User: The target is an ESAT-6-like protein from Bacillales: MAIEGISISLGEVSKTAGTIRTLNNSLSDRLDQIMKAMNDLESTWSSDASTTIRNKFNSLSPRFKEYYQVVDSYASFLDTTVTNYDTAETQINNNASAFK
The starting antibody Fv is: VH: QVQLVQSGAEVKKPGSSVKVSCKSSGGSVSNVYVSWVRQAPGQGLDWMGGIWLVDGAAAYAQKFQGRVTISADIFSNTAYMELNSLTSEDTAVYFCARWSYGYGKEPTLVWGQGTTVTVSS VL: QSALTQPPAVSGTPGQRVTISCSGSDSDFGDDLVNWYQQFPGTAPKLLIYSDILRPSVVPDRFSGSKSGTSASLAISGLQSEDEAEYYCAALDAILNTWVFGGGTQLTVL
Where do they meet?

Reply: On the target's helices, mainly from Gly18 to Lys36 and around Phe64, Lys65 and Tyr68. All structures and binding effects here are computed, not measured. Numbering is sequential along each chain; H: and L: mark the antibody's heavy and light chains, and unprefixed residues are the target's.

User: Rate H:aspartate 55 to leucine with L:isoleucine 53 to serine.

Reply: Harmful, most likely. H:Leu55 packs against Ala17, Arg21 and Asp79 but forfeits the salt bridge to Arg21, while the smaller L:Ser53 only grazes Gln33 and Lys36. Either loss could matter.

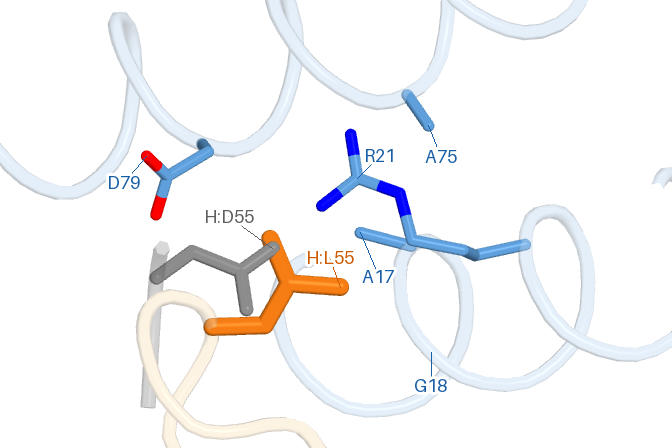
H:aspartate 55 to leucine near Arg21 and Asp79, with the old side chain gray, the new orange and target residues blue. Each close-up shows one of several predicted models, with close polar atoms joined by dashes; only those that persist from model to model count as bonds in the text.

User: Should H:aspartate 55 to glutamate, H:tyrosine 103 to phenylalanine and H:proline 107 to arginine be avoided?

Reply: No, together they boost predicted binding, giving the best design so far. H:Glu55 still pairs with Arg21, and H:Phe103 still rests against Phe64, Lys65 and Tyr68. Where proline made no lasting contact, H:Arg107 forms a salt bridge with Asp29 and hydrogen-bonds to Asn25's backbone. That charge pair may help, though no substitution is isolated.

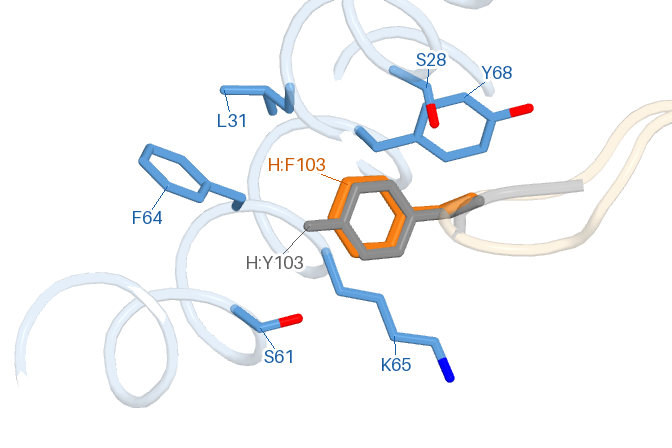
H:tyrosine 103 to phenylalanine beside Phe64, Lys65 and Tyr68.

User: How does binding shift, if at all, with H:glutamate 55 to serine and H:glycine 104 to leucine?

Reply: It shifts upward in the prediction, making this the best design so far, on which subsequent variants build. H:Leu104 keeps glycine's backbone hydrogen bond to Ser28 and adds packing against Leu31, Asp32 and Met35. That largely hydrophobic contact may offset losing the Arg21 salt bridge and two hydrogen bonds to Asn25.

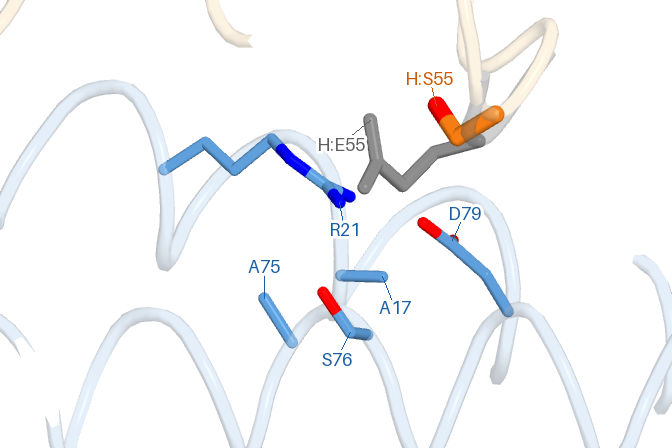
H:glutamate 55 to serine near Arg21 and Asp79.

User: Is combining H:tryptophan 52 to tyrosine, H:valine 54 to isoleucine and L:alanine 94 to proline an upgrade?

Reply: No, a predicted sidegrade. Like tryptophan, H:Tyr52 lies against Gly18 and Arg21 and hydrogen-bonds to Thr22. H:Ile54 stays peripheral, and L:Pro94 gains contact with Leu23.

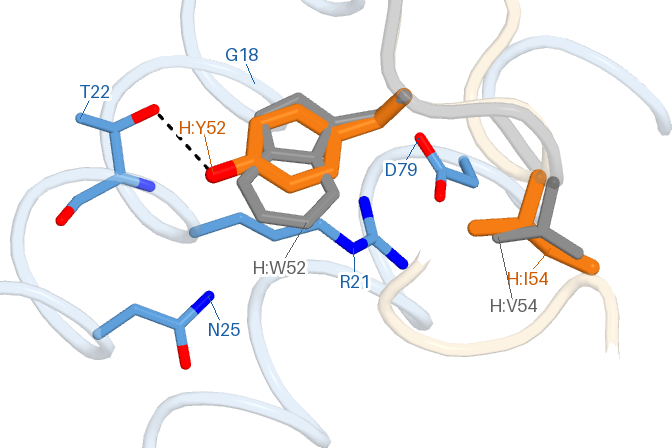
H:tryptophan 52 to tyrosine and H:valine 54 to isoleucine near Gly18, Arg21, Thr22 and Asp79.

User: Is binding worse or better with H:leucine 104 to valine, L:leucine 33 to serine and L:leucine 54 to glycine?

Reply: Much worse, as modelled. The shorter H:Val104 misses Leu31 and Met35, L:Ser33 lets go of Ser26 and Arg30, and L:Gly54 abandons Asp29, Asp32, Gln33 and Lys36. Stripping three packing surfaces at once is the likely cost.

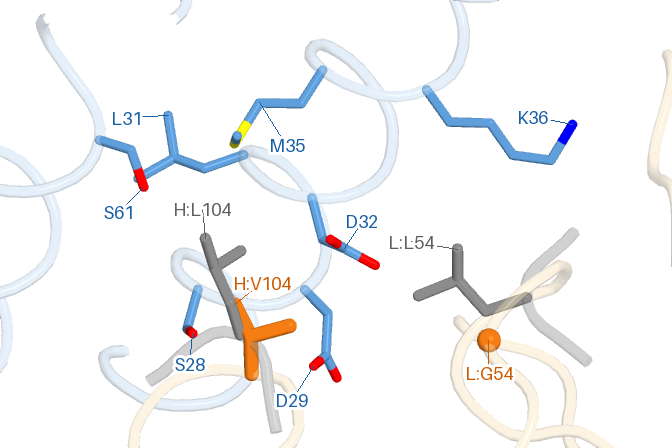
H:leucine 104 to valine and L:leucine 54 to glycine near Leu31, Asp32, Met35 and Lys36.

User: Rate H:serine 55 to glycine, H:phenylalanine 103 to serine and L:serine 51 to arginine.

Reply: Very harmful, most likely. Position H:55 remains marginal, but H:Ser103 loses the aromatic contact with Phe64. L:Arg51 gives up a hydrogen bond to Asp29 and brings positive charge near Arg30, which probably repels it.

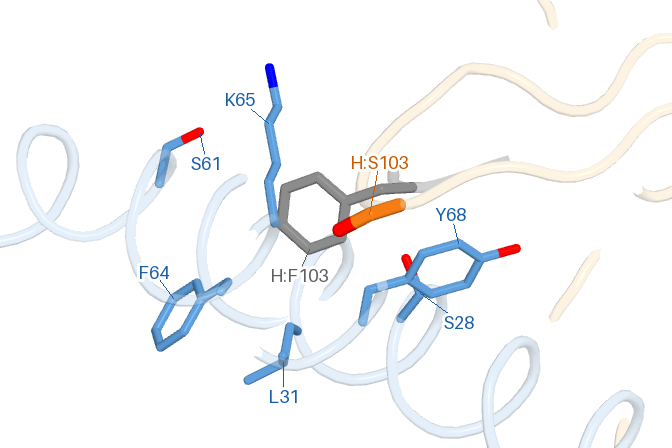
H:phenylalanine 103 to serine beside Phe64, Lys65 and Tyr68.

User: Should I avoid L:aspartate 31 to threonine, L:leucine 33 to alanine and L:isoleucine 95 to phenylalanine?

Reply: Not necessarily; the set is predicted to be neutral. L:Thr31 preserves the backbone hydrogen bond to Arg30. L:Ala33 sheds packing against Ser26 and Arg30, perhaps balanced by L:Phe95 settling against Leu23.

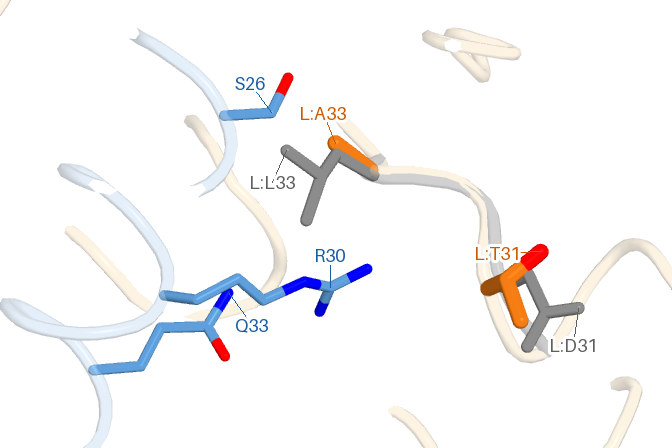
L:leucine 33 to alanine and L:aspartate 31 to threonine near Ser26 and Arg30.

User: Does binding shift with H:glycine 102 to aspartate, H:phenylalanine 103 to arginine and L:serine 51 to arginine?

Reply: Predicted binding falls sharply. No reliable bound arrangement emerges, so the new contacts are unknown. Charge may suit neither the ring's place beside Phe64 and Lys65 nor serine's near Arg30.

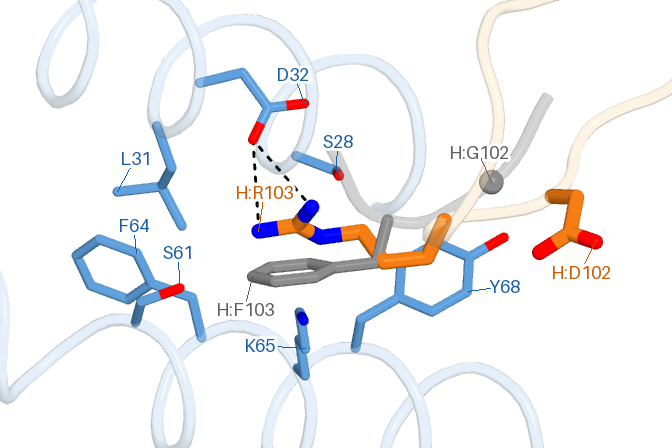
H:phenylalanine 103 to arginine and H:glycine 102 to aspartate near Phe64, Lys65 and Tyr68.

User: Is H:tryptophan 52 to tyrosine an upgrade alongside H:serine 100 to asparagine and H:leucine 109 to histidine?

Reply: No, another predicted sidegrade. Tyrosine again supplies a ring against Gly18 and Arg21 and a hydrogen bond to Thr22. The other positions make no lasting target contact before or after.

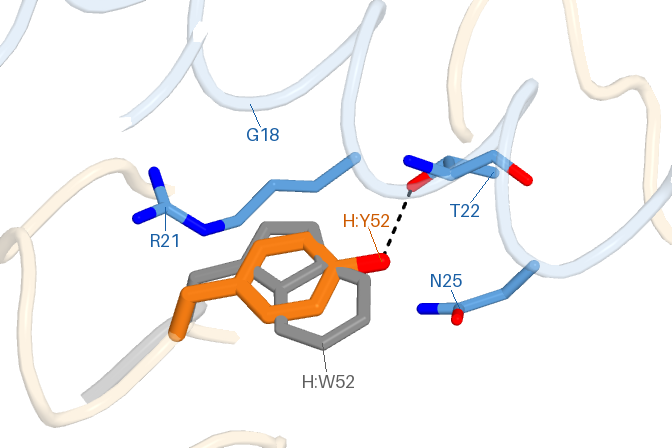
H:tryptophan 52 to tyrosine beside Gly18, Arg21 and Thr22.

User: Is binding worse or better with L:isoleucine 95 to leucine and L:asparagine 97 to histidine?

Reply: Neither; the prediction is about unchanged. L:His97 reproduces asparagine's packing and hydrogen bond at Thr22. L:Leu95 engages Leu23, while L:Tyr50 and L:Leu92 lose contacts.

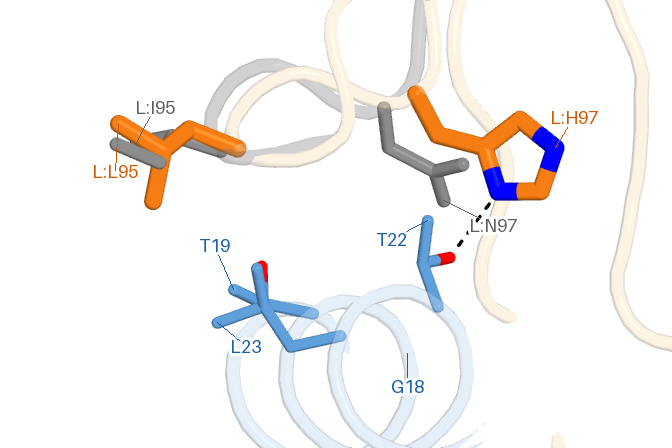
L:asparagine 97 to histidine and L:isoleucine 95 to leucine near Thr22 and Leu23.

User: Rate H:serine 55 to tyrosine with H:leucine 104 to asparagine.

Reply: Neutral, most likely. Polar H:Asn104 keeps the backbone bond to Ser28 but loses leucine's packing. H:Tyr55 now lies against Arg21 and Asp79 and, with new backbone bonds to Ser14 and Asn25, may compensate.

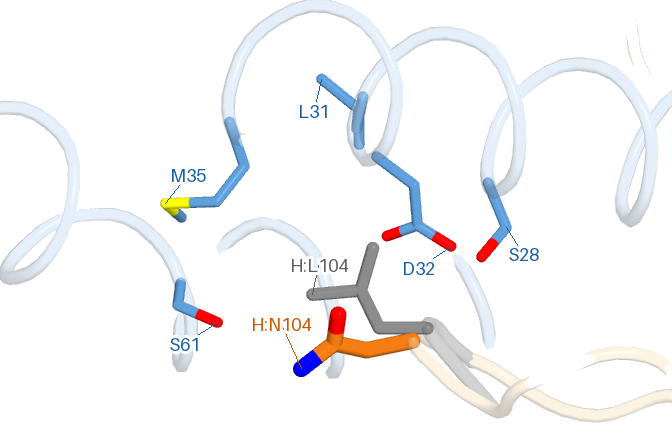
H:leucine 104 to asparagine near Ser28, Leu31 and Met35.

User: Should H:tryptophan 52 to glutamine, L:serine 51 to histidine and L:aspartate 52 to threonine be avoided?

Reply: Yes, predicted binding drops steeply, with no dependable placement on the target. The original residues supplied a ring over Gly18 and hydrogen bonds to Thr22, Asp29 and Gln33; which change matters most is unresolved.

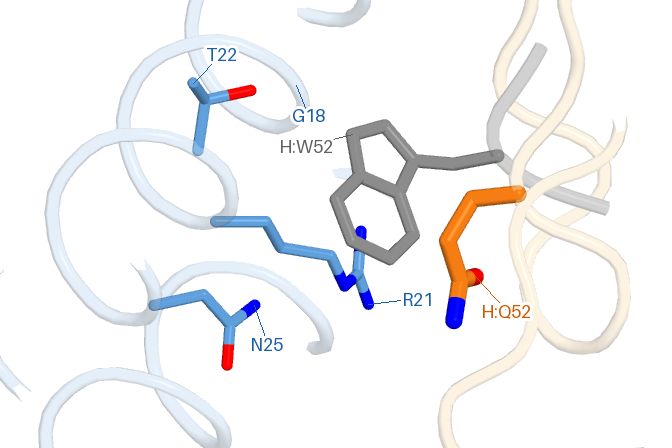
H:tryptophan 52 to glutamine beside Gly18, Arg21 and Thr22.

User: How does binding shift with L:aspartate 32 to tyrosine and L:leucine 54 to lysine?

Reply: Downward, by prediction. L:Tyr32 only brushes Arg30, as aspartate did. L:Lys54 forms a salt bridge with Asp32 but loses Asp29, Gln33 and Lys36, suggesting broad packing is worth more here than one charge pair.

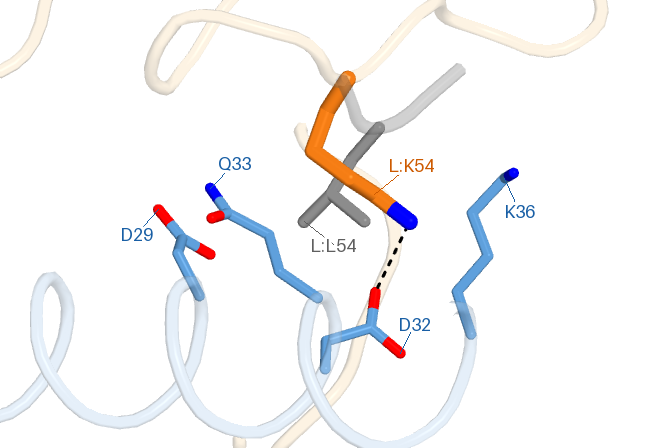
L:leucine 54 to lysine near Asp29, Asp32, Gln33 and Lys36.

User: Is combining H:tryptophan 52 to tyrosine, H:serine 55 to aspartate and H:arginine 107 to lysine an upgrade?

Reply: No, a predicted downgrade. H:Asp55 restores the Arg21 salt bridge but sits near the likewise negative Asp79, and H:Lys107 still pairs with Asp29. Since H:Tyr52 appears in neutral variants, the other two are likelier causes.

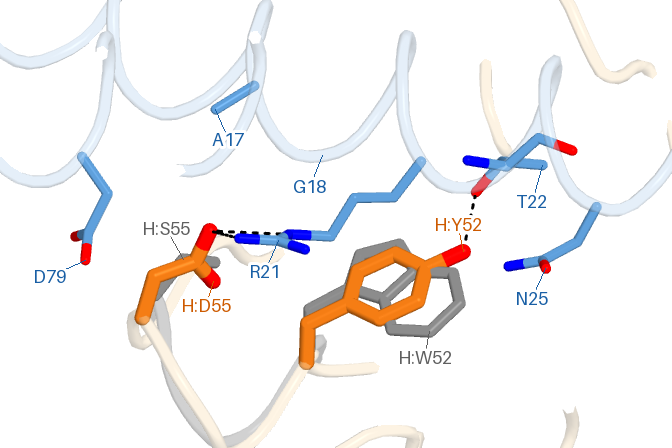
H:tryptophan 52 to tyrosine and H:serine 55 to aspartate near Arg21, Thr22 and Asp79.

User: Is binding worse or better with H:asparagine 31 to threonine and L:tyrosine 50 to phenylalanine?

Reply: Worse, as computed. L:Phe50 preserves the packing against Asp29, whereas the shorter H:Thr31 loses the hydrogen bond to Tyr68, a plausible cause.

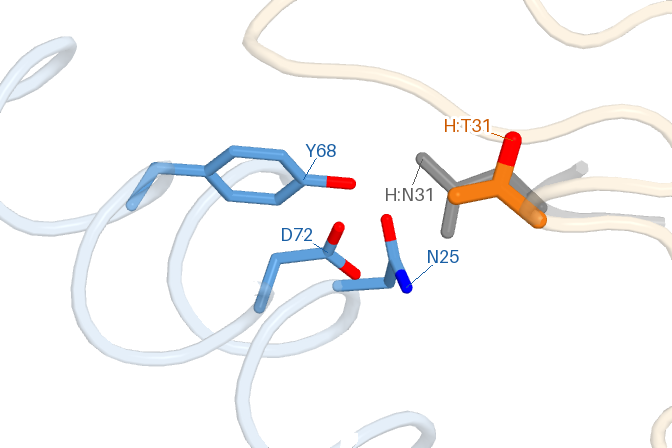
H:asparagine 31 to threonine near Asn25, Tyr68 and Asp72.

User: Rate H:tyrosine 101 to phenylalanine, H:arginine 107 to lysine and L:asparagine 97 to glutamine.

Reply: Harmful, most likely, though the contacts don't explain it. H:Phe101 still meets Asn25, H:Lys107 still pairs with Asp29, and L:Gln97 keeps the Thr22 hydrogen bond while adding others to Lys15's backbone and Thr19. Both H:Lys107 variants fare worse, hinting that arginine's broader charged group suits Asp29 better.

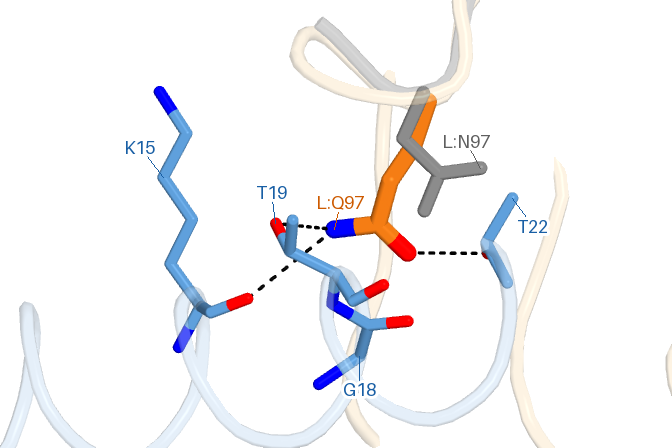
L:asparagine 97 to glutamine near Lys15, Thr19 and Thr22.

User: Should L:serine 51 to glycine with L:asparagine 97 to phenylalanine be avoided?

Reply: Not necessarily; the pair is predicted to be neutral. Hydrogen bonds to Asp29 and Thr22 disappear, but L:Gly51 keeps its backbone bond to Gln33, and L:Phe97 spreads across Lys15, Gly18, Thr19 and Thr22, perhaps compensating.

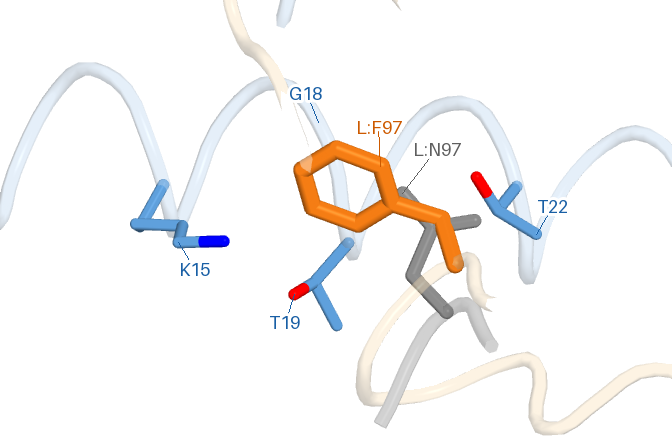
L:asparagine 97 to phenylalanine near Lys15, Gly18, Thr19 and Thr22.

User: Which design is best overall?

Reply: The one carrying H:Ser55, H:Phe103, H:Leu104 and H:Arg107. It is predicted to bind far better than the start, with moderate confidence in its interface: VH: QVQLVQSGAEVKKPGSSVKVSCKSSGGSVSNVYVSWVRQAPGQGLDWMGGIWLVSGAAAYAQKFQGRVTISADIFSNTAYMELNSLTSEDTAVYFCARWSYGFLKERTLVWGQGTTVTVSS VL: QSALTQPPAVSGTPGQRVTISCSGSDSDFGDDLVNWYQQFPGTAPKLLIYSDILRPSVVPDRFSGSKSGTSASLAISGLQSEDEAEYYCAALDAILNTWVFGGGTQLTVL

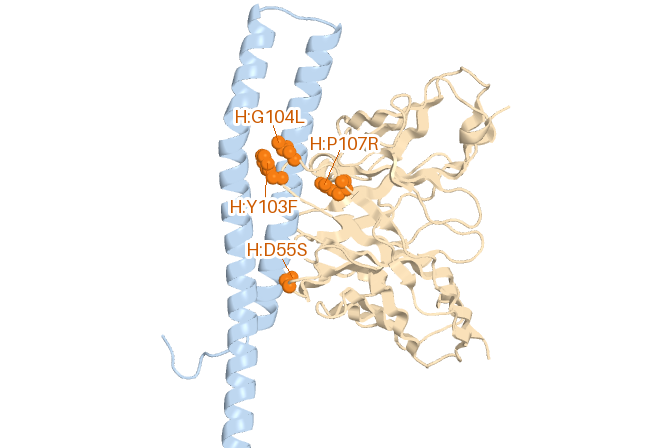
The final complex, with the target pale blue, the binder pale orange and the changed side chains as orange spheres.

User: What does this target want from a binder?

Reply: The predictions favor aromatic rings at H:52, over Gly18 and Arg21, and at H:103, against Phe64 and Tyr68. They favor H:Arg107 opposite Asp29, H:Asn31 bonding to Tyr68, L:Leu54 spanning Asp29 to Lys36, and a small residue at L:51. Leucine at H:104 covers Leu31 and Met35, though gains elsewhere may replace it, and L:97 accepts several side chains against Thr22.

They disfavor shrinking several packing residues together, losing either ring, and bulky or positive residues at L:51, near Arg30. These lessons come from combined substitutions, so each position's share remains an inference.